Q: What chemical problem does this site on the Hymenobacter STAS/SEC14 domain-containing protein pose for a 63-residue minibinder?

A: It must cover hydrophobic helix and strand surfaces while accommodating the charged and polar groups around them. All structures and binding effects here are inferred by computation, not observed.

Q: The target is MPAFHHYYSNPLGSISYDLLGFVCLTWTDAAIEPDLMQSLYAHTLQALKHYDTCRLLTDQRRRPLPEHEQGWIVEQWIPAALAQCIHSHCAILESPDAGSWLAARAVSTGSTGPLHFAYFQQEEDARQWLYQA

The starting binder is FFSFLFDPEVREELPKFPPSMRRSFQRLARRIKREVDDEEEARRLVRRVFFFAAGFLRIEPNQ

Substituted residues are the binder's, and their contact partners the target's. Round one is S20G/R31L/E60R. Ser20 hydrogen-bonds to Glu69, Arg31 meets Pro79 and the Glu75 backbone, and Glu60 lies against Leu65. What happens?

A: The set is predicted to be tolerated, and the start remains the incumbent. Gly20 bonds to Glu69 through its backbone, Leu31 keeps Pro79 and Arg60 keeps Leu65, which may explain the even result.

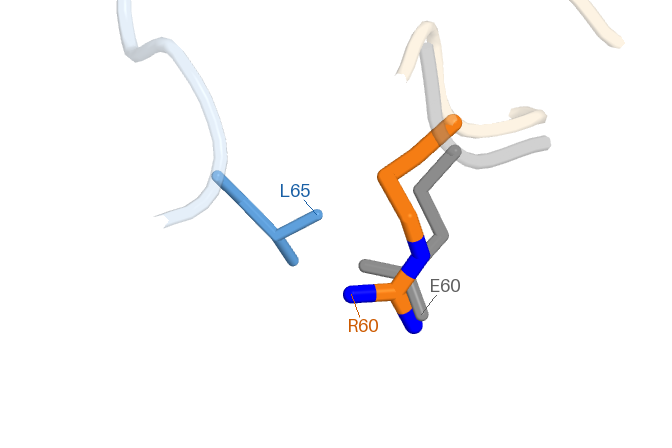
E60R beside target Leu65, with the old side chain gray, the new one orange and target residues blue. Only one of the repeated predictions is pictured each time, with dashes for its possible hydrogen bonds; the discussion ignores those that don't recur across predictions.

Q: What about L45W/F52L? In helix 3, Leu45 touches Pro114, while Phe52 rests on strand residues Cys90, Ile92, Leu115 and Phe117.

A: The modelled interaction gets weaker. Trp45 adds Leu115, but Leu52 loses Ile92. Leucine may fill this hydrophobic patch less well, though either substitution could be responsible.

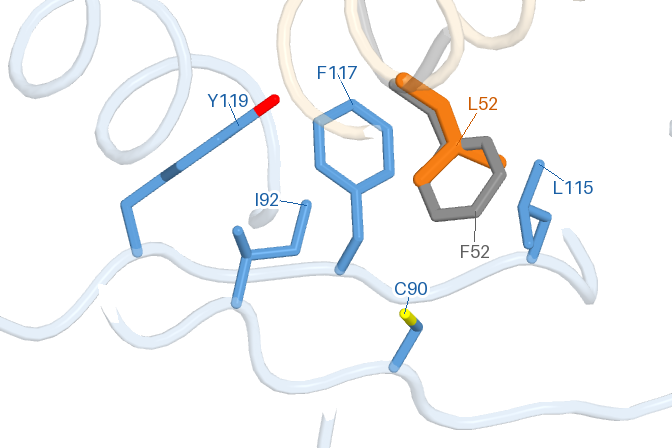
F52L near target Cys90, Ile92, Leu115 and Phe117.

Q: Next is L57A/R58Q. Leu57 contacts Tyr41, Gln70 and Ile73; loop residue Arg58 contacts Gln60, Arg63 and Leu65 and forms a salt bridge with Glu94.

A: This pair is predicted to be advantageous and becomes the incumbent. Ala57 retains Ile73 and bonds through its backbone to Arg63, while Gln58 hydrogen-bonds to Gln60 and Arg63. A neutral amide may suit the positive Arg63 better, despite the lost salt bridge.

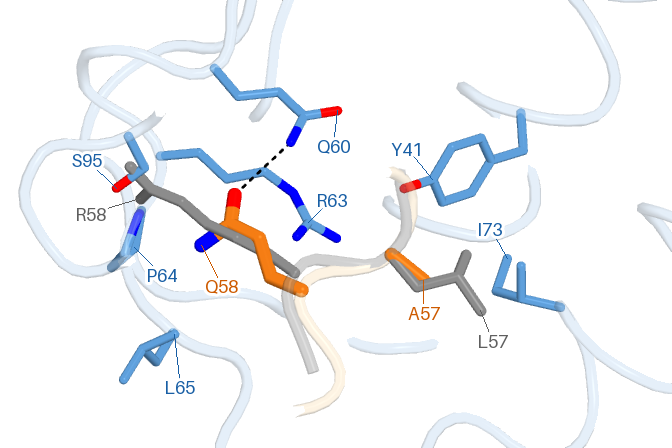
L57A/R58Q among target Tyr41, Gln60, Arg63, Leu65 and Ile73.

Q: And R47S/F52V/I59N? Arg47 grazes Ser108, Phe52 covers its strand patch plus Ile78, and Ile59 touches Gln70.

A: They are predicted to be severely damaging. No reliable binding arrangement emerges; valine may be too small for the patch, but the cause is uncertain.

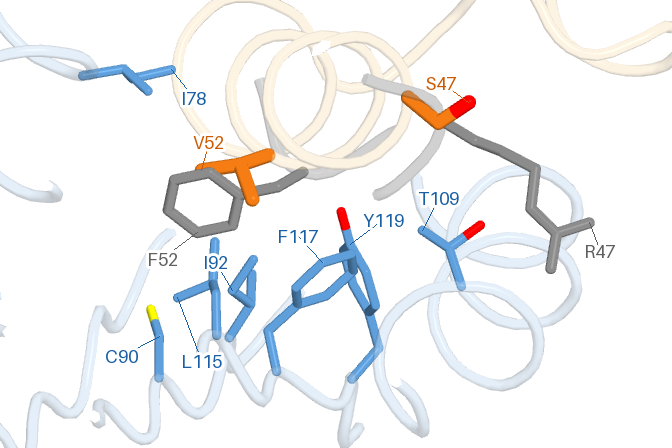
F52V/R47S near target Ile78, Cys90, Thr109 and Phe117.

Q: In F17S/S20P/F56V, Phe17 touches Trp101, Ser20 bonds to Glu69, and Phe56 sits among Tyr41, Leu56, Thr58, Trp77 and Cys90. The result?

A: The modelled interaction gets much weaker, with no dependable placement. Two aromatic rings disappear and proline could disturb helix 2, so no single culprit can be named.

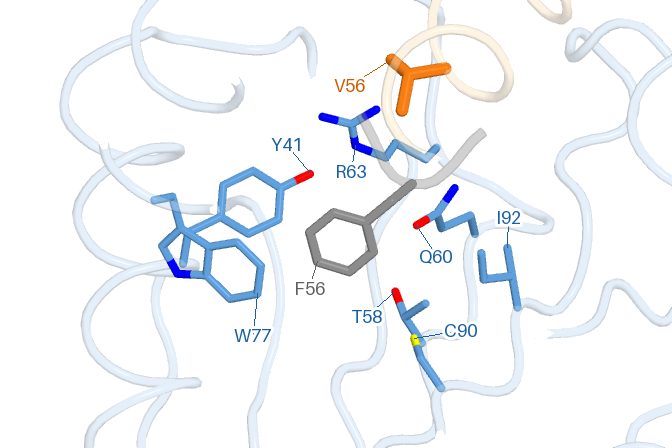
F56V overlaid on the incumbent's pose, near target Tyr41, Thr58 and Trp77.

Q: How does S24D/Q58R fare? Ser24 touches Val74 and hydrogen-bonds to Glu75; Gln58 bonds to Gln60 and Arg63.

A: It is predicted to be damaging. Arg58 regains the Glu94 salt bridge but returns beside Arg63, and Asp24 sits near Glu75. Like-charge repulsion is plausible at both places.

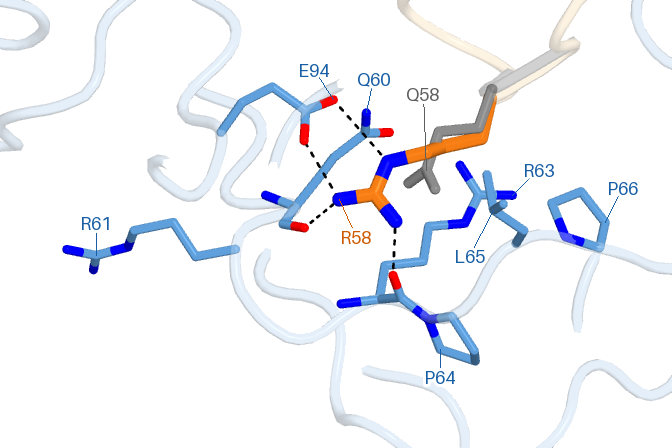
Q58R with target Gln60, Arg63, Pro66 and Glu94.

Q: Consider M21H/I59R. Met21 lies along Glu69, Gln70 and Gly71, and Ile59 against Gln70.

A: Here the modelled interaction weakens sharply. His21 only brushes Val74, while Arg59 pairs with Glu94 but approaches Arg63. Lost helix 2 packing and charge repulsion may both contribute.

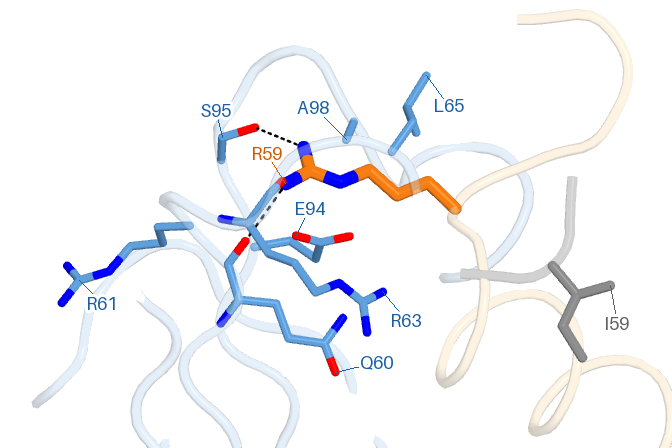
I59R near target Gln60, Arg63 and Glu94, with the old binder overlaid on the new pose.

Q: What of F25W/L45W/R48F? Phe25 touches Val74, Leu45 touches Pro114, and Arg48 hydrogen-bonds to the Thr112 backbone.

A: The prediction is heavily damaging, and the complex cannot be placed with confidence. Phenylalanine cannot supply arginine's hydrogen bond, and the tryptophans may crowd their surroundings.

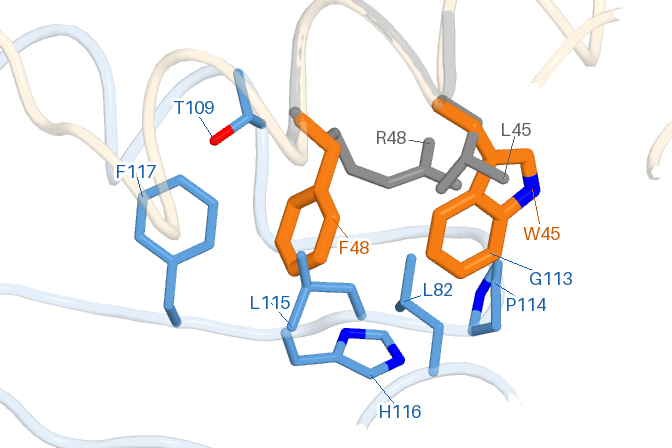
R48F/L45W overlaid on the incumbent's pose, near target Pro114, Leu115 and Phe117.

Q: Then F17L/F51Q? Both rings touch Trp101; Phe51 also meets Arg105 and bonds through its backbone to Tyr119.

A: Both are predicted to be tolerated, without displacing the incumbent. Leu17 keeps Trp101, and Gln51 touches Arg105 and Phe117 while preserving the backbone bond. Neither position appears to require a ring.

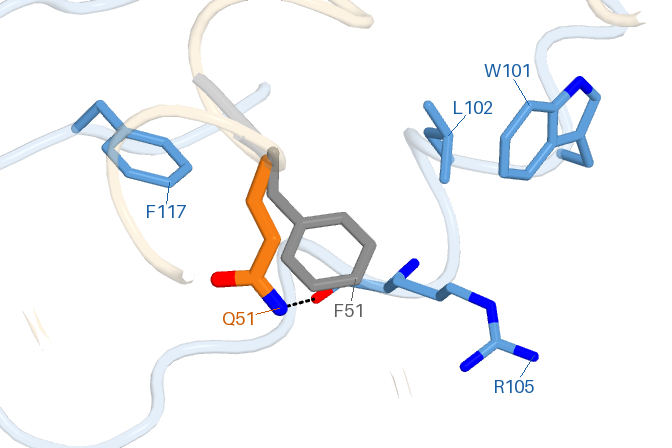
F51Q beside target Trp101, Arg105 and Phe117.

Q: E13D/F52W changes Glu13, which touches Trp101 and pairs with Arg105, and Phe52 on its hydrophobic patch. What follows?

A: The modelled interaction is essentially unchanged, so the incumbent stays. Asp13 keeps both partners, and Trp52 trades Ile92 for Trp77. The patch seems to accept another large aromatic.

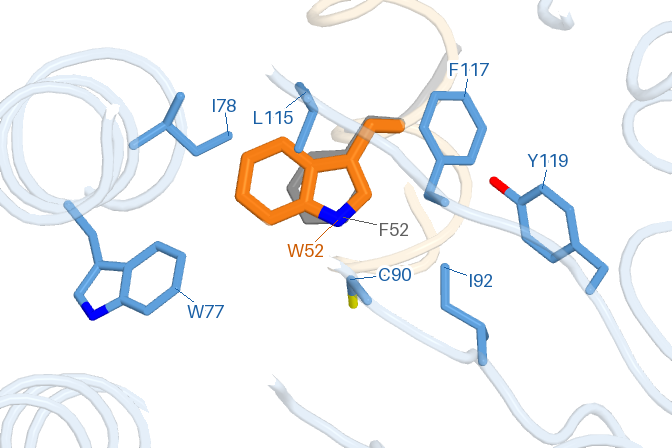
F52W among target Trp77, Ile78, Cys90, Ile92 and Phe117.

Q: And R31A/A53K/I59L? Arg31 rests on Pro79, Ala53 skims Val74 and Ile78, and Ile59 meets Gln70.

A: These are predicted to be very damaging, leaving no trustworthy pose. One possibility is that lysine forces a long, charged side chain against hydrophobic surface.

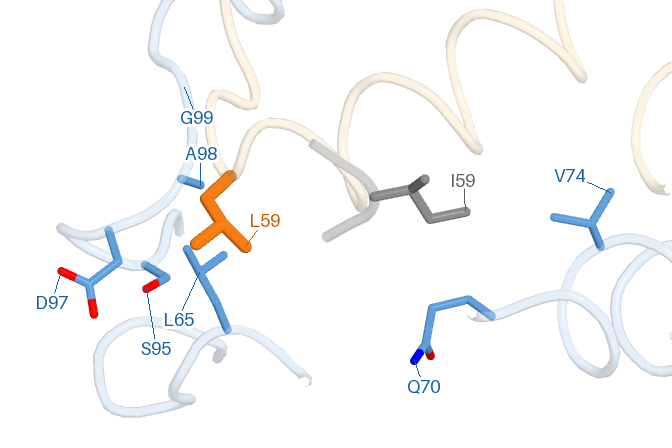
I59L overlaid on the incumbent's pose, near target Leu65, Gln70 and Val74.

Q: Now E9L/R47A/F56V. Glu9 pairs with Arg105, Arg47 grazes Ser108, and Phe56 occupies the pocket by Tyr41 and Trp77.

A: The combination is predicted to be tolerated but is not carried forward. Leu9 and Ala47 hardly reach the target, and Val56 keeps only Tyr41. New packing by binder Val49, Phe51 and Ala53 may compensate. F56V alone therefore need not explain round five.

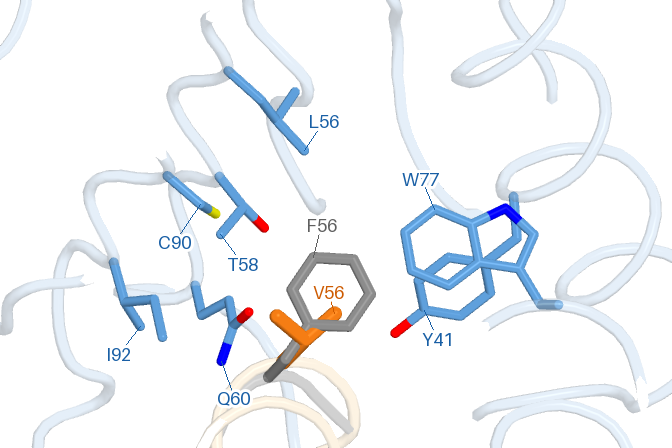
F56V near target Tyr41, Leu56, Thr58 and Trp77.

Q: What about M21Y/F56L/P61L? Met21 lines Glu69 to Gly71, Phe56 fills its pocket, and Pro61 touches Trp101.

A: The modelled interaction gets far weaker. Tyr21 shifts to Val74, Leu56 packs against just Tyr41 and Trp77, and Leu61 has no stable partner. Since valine can be tolerated at 56, the losses at 21 and 61 may matter.

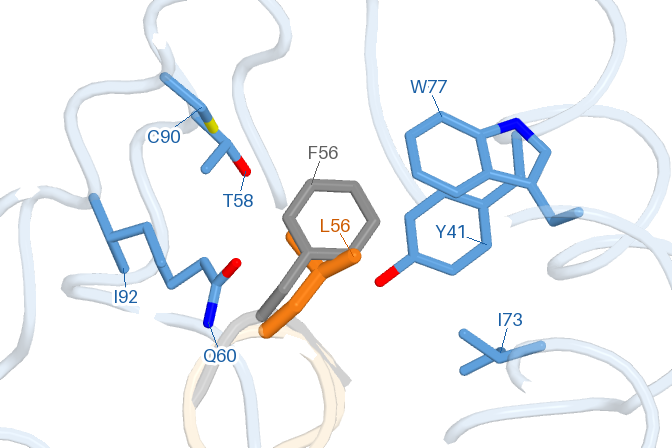
F56L near target Tyr41, Gln60 and Trp77.

Q: In L28I/R47F/F56Y, Leu28 touches Val74 and Pro79, Arg47 grazes Ser108, and Phe56 lies by Tyr41 and Trp77. How does it fare?

A: It is predicted to be strongly damaging. Ile28 loses Pro79, Phe47 meets Val107, and Tyr56 stays well packed, hydrogen-bonding to Thr58. The contacts do not clearly explain so large a drop.

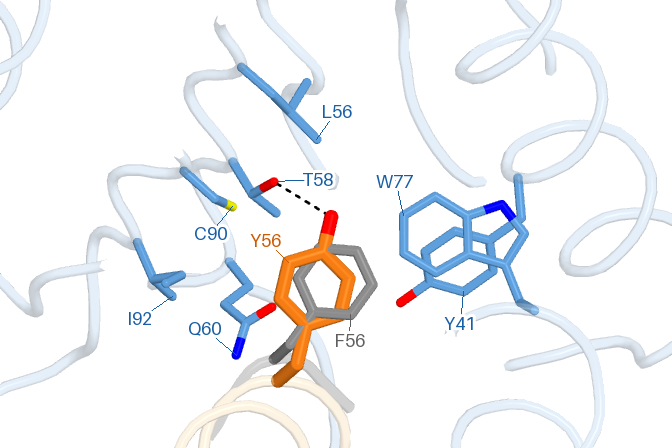
F56Y among target Tyr41, Thr58, Trp77 and Ile92.

Q: Next comes A54L/G55A/E60R. Ala54 just reaches Leu102, the Gly55 backbone bonds to Gln60 and Tyr119, and Glu60 touches Leu65.

A: The modelled interaction gets stronger, making this the incumbent. Leu54 packs against Trp101, Ala55 against Leu102 and Tyr119, and Arg60 against Leu65 and Trp101. Added nonpolar coverage probably helps, though no substitution is isolated.

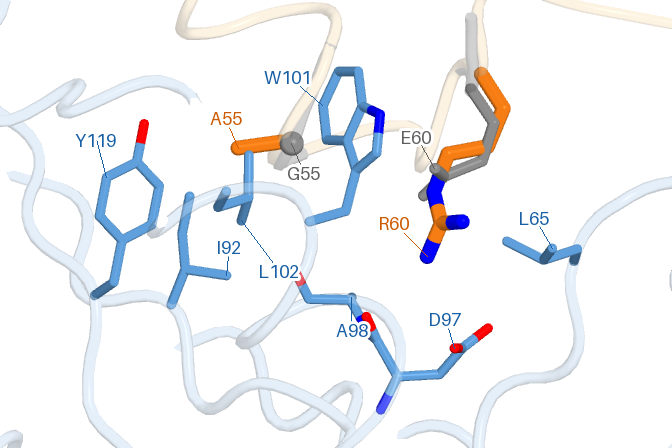
G55A/E60R near target Leu65, Trp101, Leu102 and Tyr119.

Q: And M21L/R48E/Q58P? Met21 touches Glu69 and Gln70, Arg48 bonds to the Thr112 and Leu115 backbones and lies on Phe117, and Gln58 bonds to Arg63.

A: The set is predicted to be badly damaging. Leu21 keeps only Gln70, Glu48 moves to Gly113, and Pro58 meets Leu65, Gln70 and Leu102 but loses Arg63. Glutamate probably lacks arginine's reach and cannot donate to backbone carbonyls.

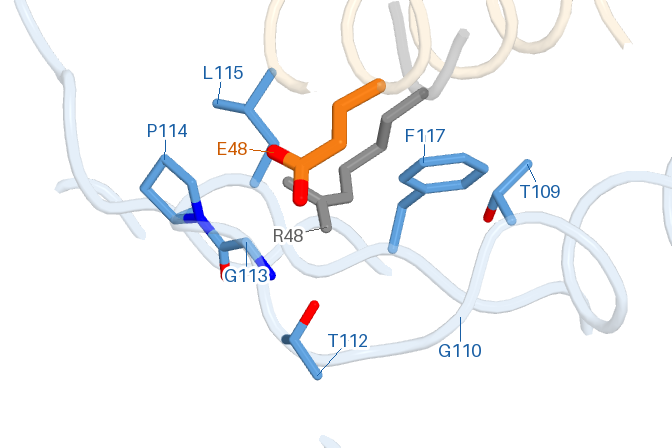
R48E near target Thr112, Gly113, Leu115 and Phe117.

Q: What about E13L/F56I/Q58P? Glu13 pairs with Arg105, Phe56 occupies its pocket, and Gln58 bonds to Arg63.

A: A weaker modelled interaction results. Leu13 touches Trp101 and Arg105 without a salt bridge, Ile56 packs against only Thr58 and Trp77, and Pro58 bonds to Arg63 through its backbone. Losing polar side chains and some packing may add up.

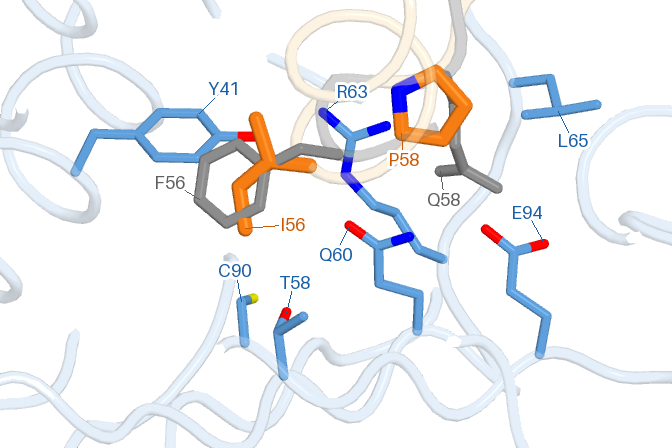
F56I/Q58P near target Tyr41, Thr58, Arg63 and Leu65.

Q: Which design is best overall?

A: The one from round fifteen, carrying A54L/G55A/L57A/R58Q/E60R. Its predicted binding is far better than the start's, with a confidently modelled interface.

Its sequence is FFSFLFDPEVREELPKFPPSMRRSFQRLARRIKREVDDEEEARRLVRRVFFFALAFAQIRPNQ

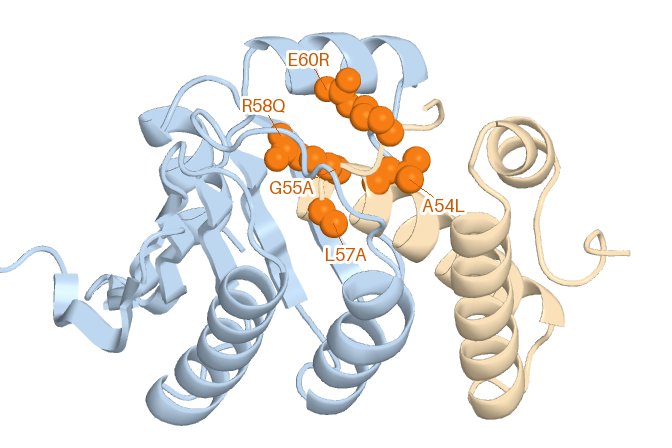
The final complex, with the target pale blue, the binder pale orange and substituted side chains as orange spheres.

Q: What does this target want from a binder?

A: The predictions favor a hydrophobic helix 3: a large aromatic at 52 over target Cys90, Leu115 and Phe117, and Leu54 and Ala55 against target Trp101, Leu102 and Tyr119. Binder Phe56 fills the pocket by target Tyr41 and Trp77, although valine can be tolerated.

They also favor binder Arg48 for backbone hydrogen bonds, small Ala57 with neutral Gln58 beside target Arg63, and Met21 and Leu28 along the target helix near Val74. These preferences are tentative because every substitution comes with others. The predictions argue against shrinking 52, lysine at 53, proline at 58, and like charges near target Glu75 or Arg63.